The surface this binder covers is a helical patch on a DUF47 family protein from a Chlorobiaceae bacterium, where charged and polar side chains lie among several valines. The binder is a nanobody of 116 residues. All structures and binding outcomes here come from computation, not from measurement.

Target sequence: MRANDLIKTIGNVIVEVDVIRSSLGRNTSDRVHLDNVRDELDTCQRKIVRSFIDENTEDFKKHAAALKEVDKELCRTIDDMKKLTETLANLDRFVSAVGKIVALIV

Starting nanobody: EVQLVESGGGLVQAGGSLGLSCSASGLEFSIYNMGWYRQAPGKQREFVARISFVGNTDYADTVKGRFTISRDNAKNTVYLQMNSLKPEDTAVYYCSSQYRGEPPYWGQGTLVTVSS

Co-folded model of the target and the binder:
């Protein structure tokens, strides 16, 4: 996964999170959770867009591979509101994986 | 009811260190982004540091390398370790919960005074 693919993947997840957030009432725990996911992903994406990441390092390859696996599991559940709890857990894993890539920014 | 309670403020000499704590109740702490802000007399409240619900951190340029934010989800507590303090760090320090969809919750603040 290249840095441009990473930026695009984060953007796609933000769109899906925005769709889910719009269907939930403010002040619900799930809405607060999703709002904070959205905010963190936006912050991380902006940092990646404005930076350089060496895609050839073992650390990048490791964290990019981990993100790809989490994205696959997230895609399985994100469109099914009956699986919202599982989607939230997968979103936490996704945000954490993105954060590890951001930590590689020089 | 959401409550954020800061502690650890006080008087410290320039070059010294001080640790602040903020205990949170009435919210599901593990999913909230948390932050510290400060307000000096006659100035607007300014950002100091934040820590995301997954542990990602960010700092104002004026405090980078001197301040460290951390969290302990088991204790519902966020911390601010302040080192190499300067008189310019004198302010009331506020803990906040960061929630995009609503105004953040704020604590009452704790006063930090750095004397030269």
């Amino acid at each position: 996964m290249r840095a441009n693919d990473l930026i695009k993947t984060i953007g796609n997840v933000i769109v899906e999170v925005d769709v889910i957030r719009s269907s939930l009432g403010r002040n619900t725990s799930d809405r607060v959770h999703l709002d904070n996911v959205r905010d963190e992903l936006d912050t991380c994406q902006r940092k990646i867009v404005r930076s350089f990441i060496d895609e050839n390092t073992e650390d990048f390859k490791k964290h990019a591979a981990a993100l790809k696996e989490v994205d696959k599991e997230l895609c399985r559940t994100i469109d099914d509101m009956k699986k919202l709890t599982e989607t939230l857990a997968n979103l936490d894993r996704f945000v954490s994986a993105v954060g590890k890539i951001v930590a590689l920014i020089v | 009811e959401v409550q954020l309670v800061e502690s650890g403020g006080g008087l410290v000499q320039a070059g010294g260190s001080l640790g602040l704590s903020c205990s949170a109740s009435g919210l599901e702490f593990s999913i909230y982004n948390m932050g510290w802000y400060r307000q000096a007399p006659g100035k607007q409240r300014e950002f100091v540091a934040r820590i995301s619900f997954v542990g990602n951190t960010d700092y104002a340029d004026t405090v980078k390398g001197r301040f460290t934010i951390s969290r302990d989800n088991a204790k519902n507590t966020v911390y601010l370790q302040m080192n190499s303090l300067k008189p310019e760090d004198t302010a009331v320090y506020y803990c906040s919960s960061q929630y995009r969809g609503e105004p953040p919750y704020w604590g009452q603040g704790t006063l930090v005074t750095v004397s030269s």

Residues are numbered sequentially along each chain, not by an antibody scheme, and every swap is in the binder. At the start, the binder's CDR1 loop lies along target S29, V32, H33 and N36. CDR2 covers target N36, V37, E40, V95 and S96, while CDR3 reaches target V32, D35 and R38.

The first trial is Y32Q, in CDR1. Relative to the starting design, it is likely to benefit binding. The tyrosine rests against target V32, whereas the glutamine only grazes target V32 and N36. Elsewhere, binder R100 gains a salt bridge to target D42. Since position 32 itself loses contact, the benefit may be indirect, with removal of the ring letting the loops settle differently. Y32Q is carried forward.

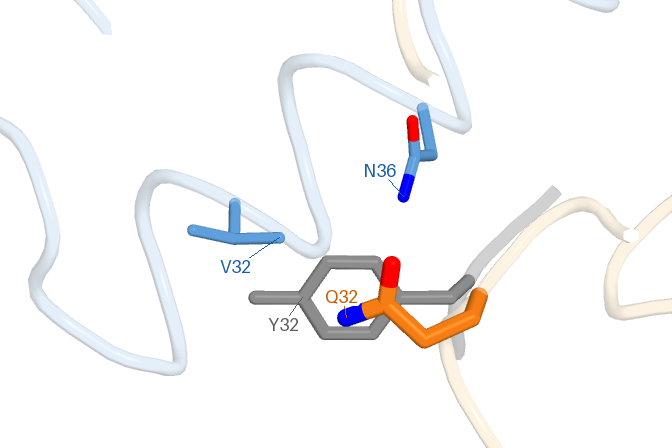
Y32Q beside target V32 and N36, with the old side chain gray, the new one orange and the target's residues blue. In every panel, a dashed line is a polar contact in that particular model; the text goes by what most predictions agree on, which may be fewer bonds.

Trial 2 combines V54S and D58N in CDR2. The predicted effect on affinity is strongly detrimental. In the best design so far, V54 nestles against target D92, V95 and S96, and D58 forms a salt bridge with target K47. Serine offers less nonpolar surface, and asparagine has no charge to pair with lysine. The variant cannot be placed reliably on the target, and either swap could be responsible.

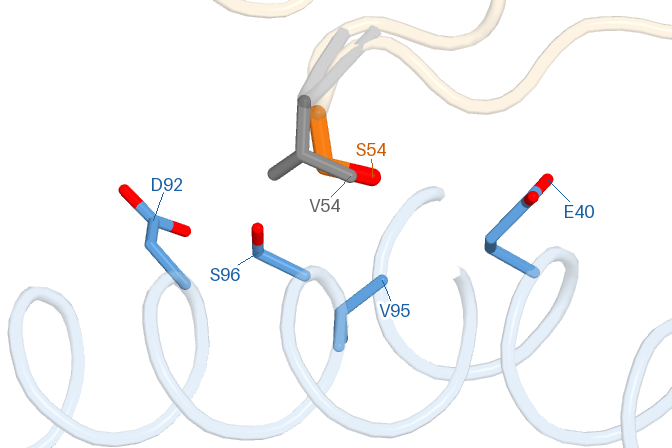
V54S overlaid on the earlier design's pose, with target E40, D92, V95 and S96.

Trial 3 pairs F53L with V54T, also in CDR2. On the prediction, I'd call the pair a heavy loser for binding. F53 lies against target N36, V37 and V95, and its neighbor V54 shares the contact with target V95. The swaps shrink one hydrophobic side chain and make the other more polar. No dependable binding position emerges, and this trial cannot separate their effects.

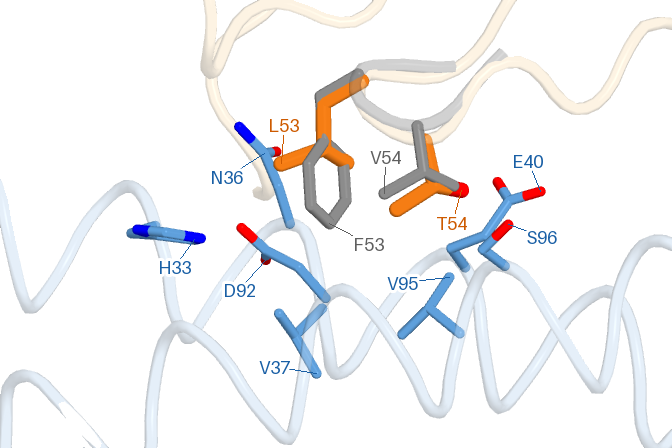
F53L and V54T overlaid on the earlier pose, near target N36, V37, D92, V95 and S96.

Trial 4 makes R100P in CDR3, which is likely to be very detrimental to binding compared with the best design so far. The arginine sits near the like charges of target R38 and R46, but it forms salt bridges with target D39 and D42, and its backbone hydrogen-bonds to target D39. Proline removes the charge and the backbone NH while restricting the loop's shape. Any of these could explain why the model finds no convincing complex.

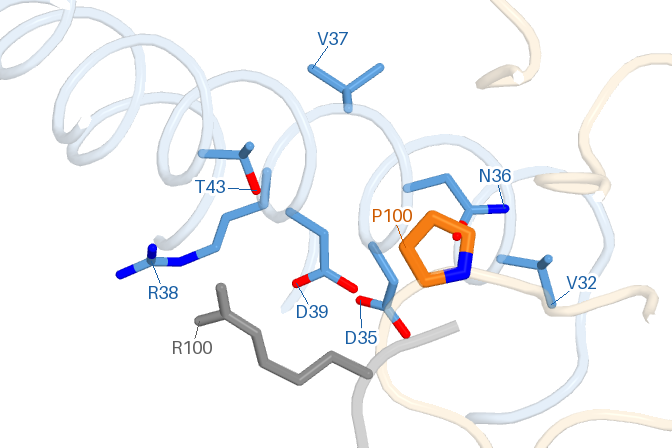
R100P overlaid on the earlier pose, near target D35, R38 and D39.

Trial 5 is F53N. Its computed effect on affinity is sharply detrimental. Asparagine puts a small polar amide where the phenyl ring meets target N36, V37 and V95, and the binder's placement becomes uncertain. Valines offer an amide no side-chain hydrogen bonds, so this spot probably prefers a nonpolar partner.

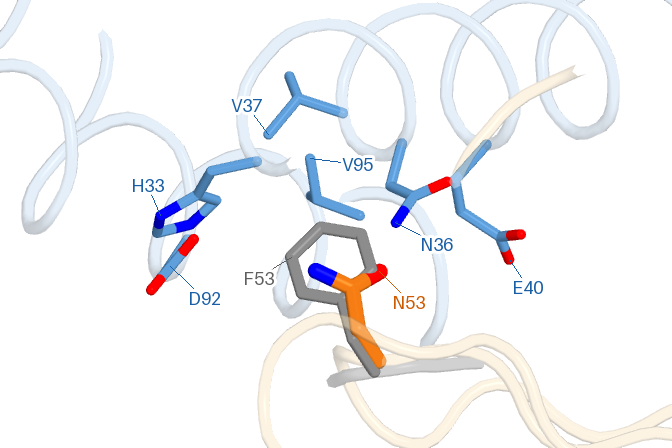
F53N overlaid on the earlier pose, near target N36, V37 and V95.

Trial 6 tries F53A, and I'd expect it to be a big loser for binding. Alanine is nonpolar, but its methyl group can hardly span the surface that phenylalanine covers on target N36, V37 and V95. Again no trustworthy complex results. Position 53 appears to need reach as well as hydrophobic character.

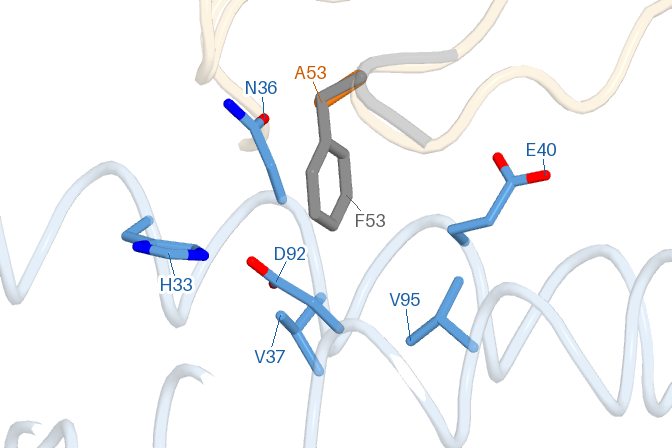
F53A overlaid on the earlier pose, near target N36, V37 and V95.

Trial 7 is N56A, in CDR2. Against the best design so far, it is predicted to harm binding greatly. The asparagine hydrogen-bonds to target E40, which an alanine side chain cannot do, and the variant has no well-defined place on the target. That bond may help anchor CDR2 by giving a covered carboxylate a polar partner.

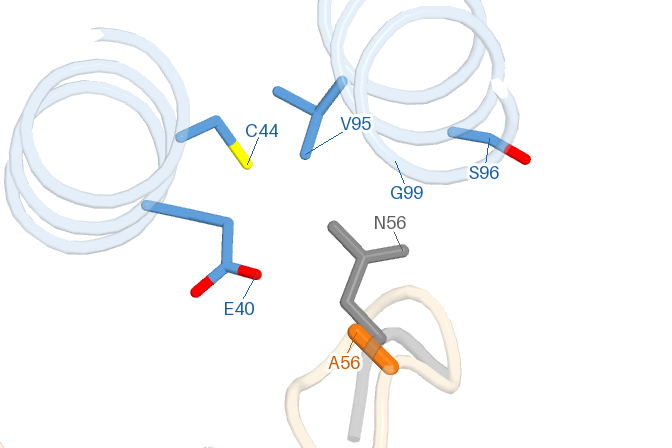
N56A near target E40, V95, S96 and G99.

Trial 8 takes F53L on its own. The modelled effect on affinity is beneficial. Leucine keeps the contacts with target N36 and V37 but gives up target V95. Meanwhile binder N33, in CDR1, comes to rest against target N36 and hydrogen-bonds to its backbone. Leucine seems large enough to cover the hydrophobic spot, yet compact enough to let CDR1 draw closer. F53L joins Y32Q. The result also suggests that trial 3 suffered from V54T or from the combination.

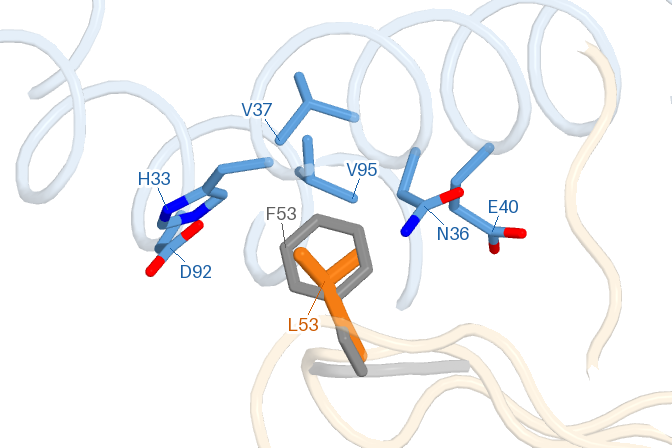
F53L near target H33, N36, V37 and V95.

Trial 9 combines N56R in CDR2 with R100E in CDR3. Going by the model, I'd call this a major loser for binding. N56 now hydrogen-bonds to target E40 and the backbone of target V95, in a space that arginine may overfill. R100 pairs with target D39, which glutamate would repel, although it would suit nearby target R38. The complex is left unresolved, and the blame cannot be divided.

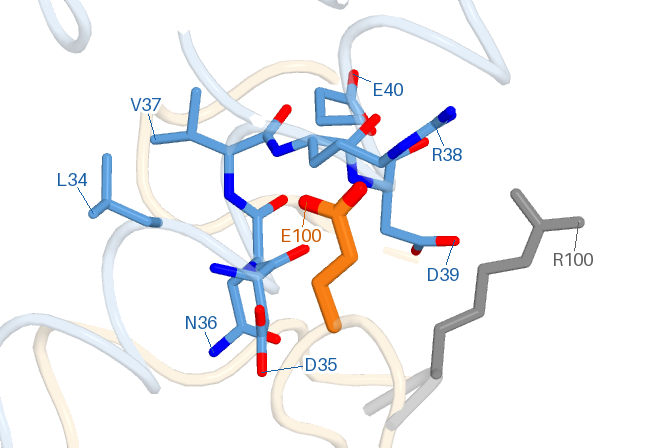
R100E overlaid on the earlier pose, near target D35, R38 and D39.

Trial 10 pairs S52A in CDR2 with R100N. Together they are likely to be far worse for binding than the best design so far. S52 sits against target E40, and alanine removes its hydroxyl. Asparagine at 100 avoids the like charge of target R38 but cannot keep the salt bridge to target D39. No reliable arrangement is found, and either loss might account for that.

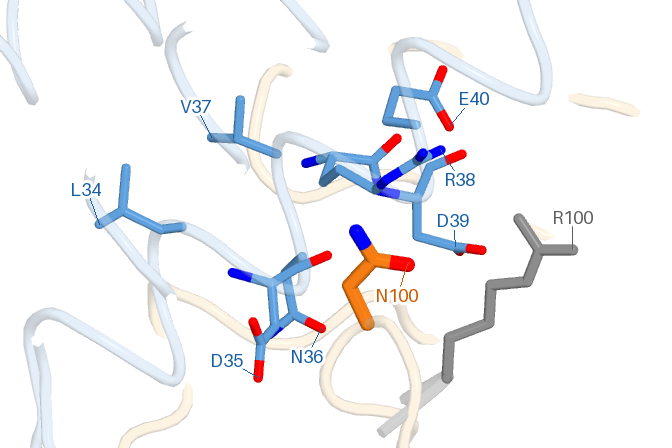
R100N overlaid on the earlier pose, near target D35, R38 and D39.

Trial 11 makes Y99T and E102A, both in CDR3. The expected effect on affinity is beneficial. Y99 touches target V32 and D35 and hydrogen-bonds to the latter. The shorter threonine stays against target D35 but hydrogen-bonds to target N36 instead, and the backbone of binder R100 regains a hydrogen bond to target D39. E102 only brushes target R26 and N27, and the alanine makes no lasting contact. CDR3 may now sit closer to the helix, though neither swap can be credited alone. Both are carried forward.

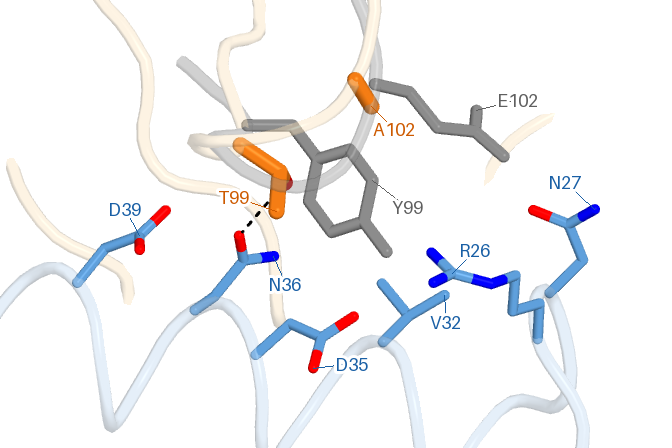
Y99T and E102A with target R26, N27, V32, D35, N36 and D39.

Trial 12 is L53I, which I'd call a severe loser for predicted binding. Leucine fits against target N36 and V37, yet its isomer yields no credible complex. Isoleucine branches at the beta carbon, next to the backbone, whereas leucine and phenylalanine branch farther out. Shape therefore seems to matter here along with size and hydrophobicity.

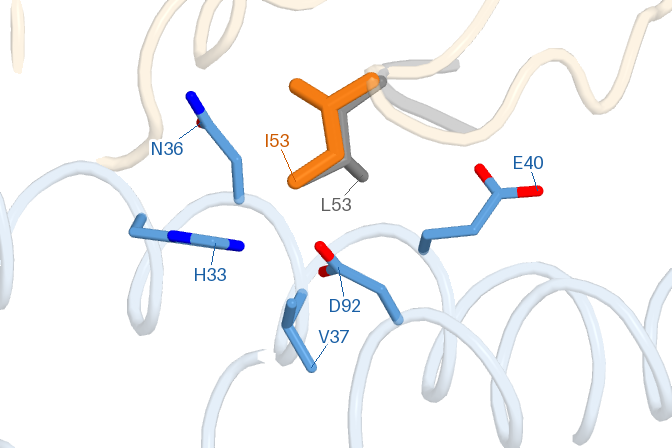
L53I near target N36, V37 and E40.

Trial 13 tests V54T alone. Relative to the best design so far, it is likely to be detrimental to binding. Threonine has nearly the shape of valine and keeps the contacts with target D92, V95 and S96, while binder N56 adds one with target G99. The contacts alone do not explain the decline. One possibility is that the new hydroxyl is partly buried without a good partner.

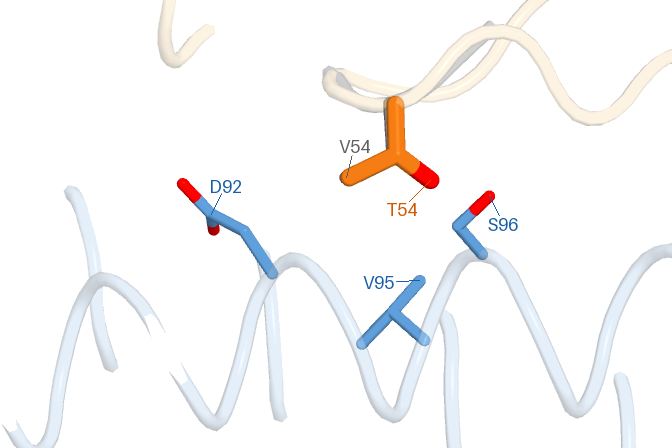
V54T beside target D92, V95 and S96.

Trial 14 combines R50G and L53H in CDR2. The predicted effect on affinity is heavily detrimental. Glycine leaves position 50 out of steady reach of the target, removing a salt bridge to target E40 along with an unfavorable approach to target K47. Histidine still meets target N36 and V37 and adds a hydrogen bond to target D92. In CDR3, T99 loses its hold on target D35 and N36, and R100 its backbone bond to target D39. The new bond evidently does not repay these losses, which cannot be assigned to one swap.

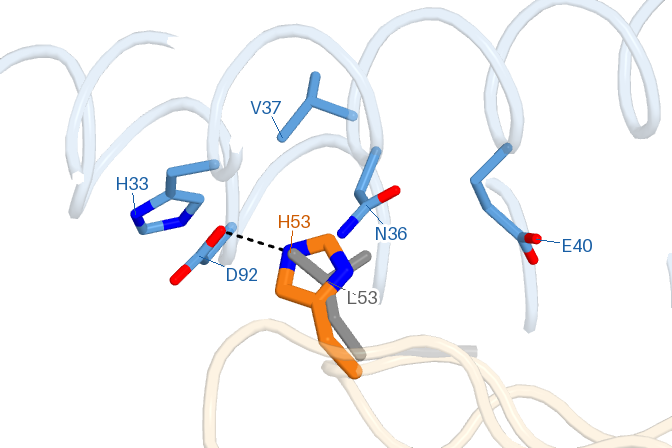
L53H near target N36, V37, E40 and D92.

Trial 15 pairs S52D with R100N. From the computation, I'd call it a decided loser for binding, and by a wide margin. Aspartate brings a negative charge up to target E40, where serine is neutral. Asparagine gives up the salt bridge that R100 now makes with target D42. The model cannot settle on a complex. R100N is shared with trial 10, but both trials also alter S52, so its own cost remains unknown.

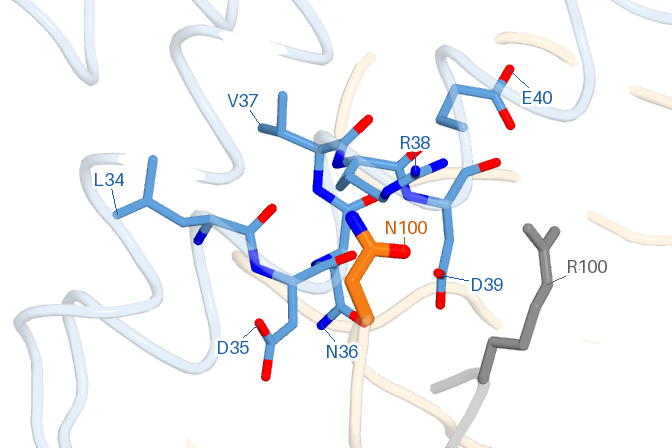
R100N overlaid on the earlier pose, with target D35, R38, D39 and E40.

Trial 16 is N33T, in CDR1. It is expected to bind far less well than the best design so far. The asparagine lies against target N36 and hydrogen-bonds to its backbone, while threonine scarcely reaches it. Binder R50 also loses its salt bridge to target E40, and binder T99 its contacts with target D35 and N36. The amide at 33 may thus help position the other loops.

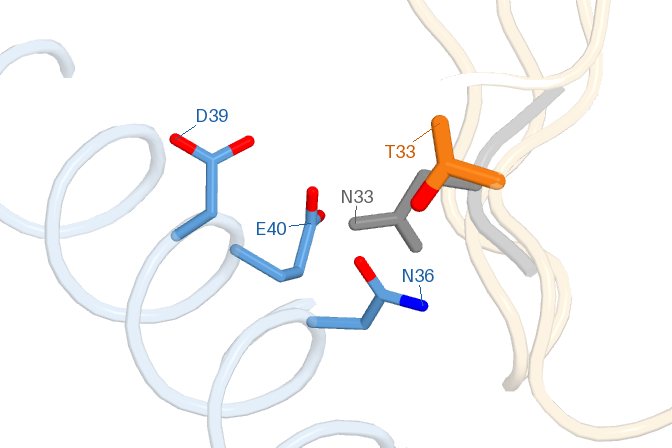
N33T near target N36, D39 and E40.

Trial 17 is S52H. Its modelled effect on affinity is markedly detrimental. Histidine keeps the serine's contact with target E40 and adds a hydrogen bond to the backbone of target N36. However, binder N33 loses its own bond to that backbone, R50 its salt bridge to target E40, and L53 its contact with target V37. The ring probably crowds its neighbors out of place.

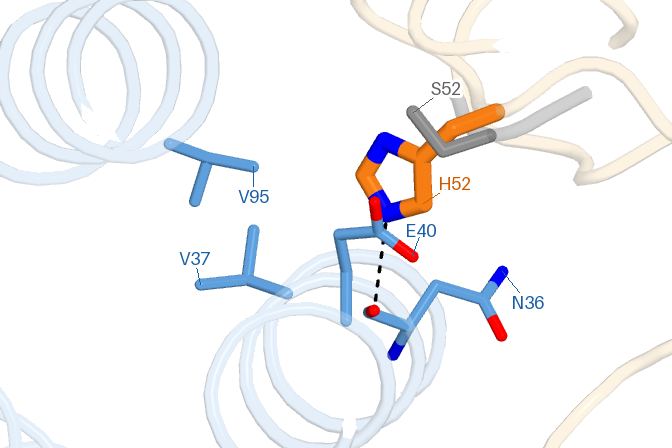
S52H near target N36, V37, E40 and V95.

The best design overall is the one from trial 11, carrying Y32Q, F53L, Y99T and E102A. It is predicted to bind far better than the starting nanobody, and its interface is modelled with confidence.

Final nanobody: EVQLVESGGGLVQAGGSLGLSCSASGLEFSIQNMGWYRQAPGKQREFVARISLVGNTDYADTVKGRFTISRDNAKNTVYLQMNSLKPEDTAVYYCSSQTRGAPPYWGQGTLVTVSS

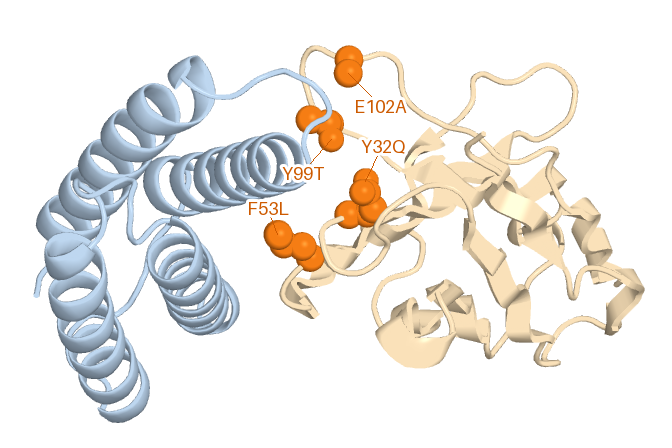
The whole final complex, with the target pale blue, the binder pale orange and the side chains that differ from the start shown as orange spheres.

The predictions favor a binder that surrounds target N36 and E40 with well-fitted polar groups. Around target N36, these are binder N33, T99 and the backbone of I31. Around target E40, they are a positive charge at binder 50, a small neutral residue at 52 and asparagine at 56. Beside this network, the models prefer leucine at binder 53 against target V37, with phenylalanine second, and valine at 54 against target V95. At the edges, binder R100 and D58 pair with target D42 and K47, and binder E28 hydrogen-bonds to target S29, although the value of each pairing is not isolated. The tyrosines at binder 32 and 99 appear dispensable.

The choices that the predictions disfavor are small, polar or beta-branched side chains at binder 53, a hydroxyl at 54, bulk at 52, loss of the amide at 33 or 56, and proline at 100. They also weigh against gaining a hydrogen bond at the expense of the network around target N36 and E40.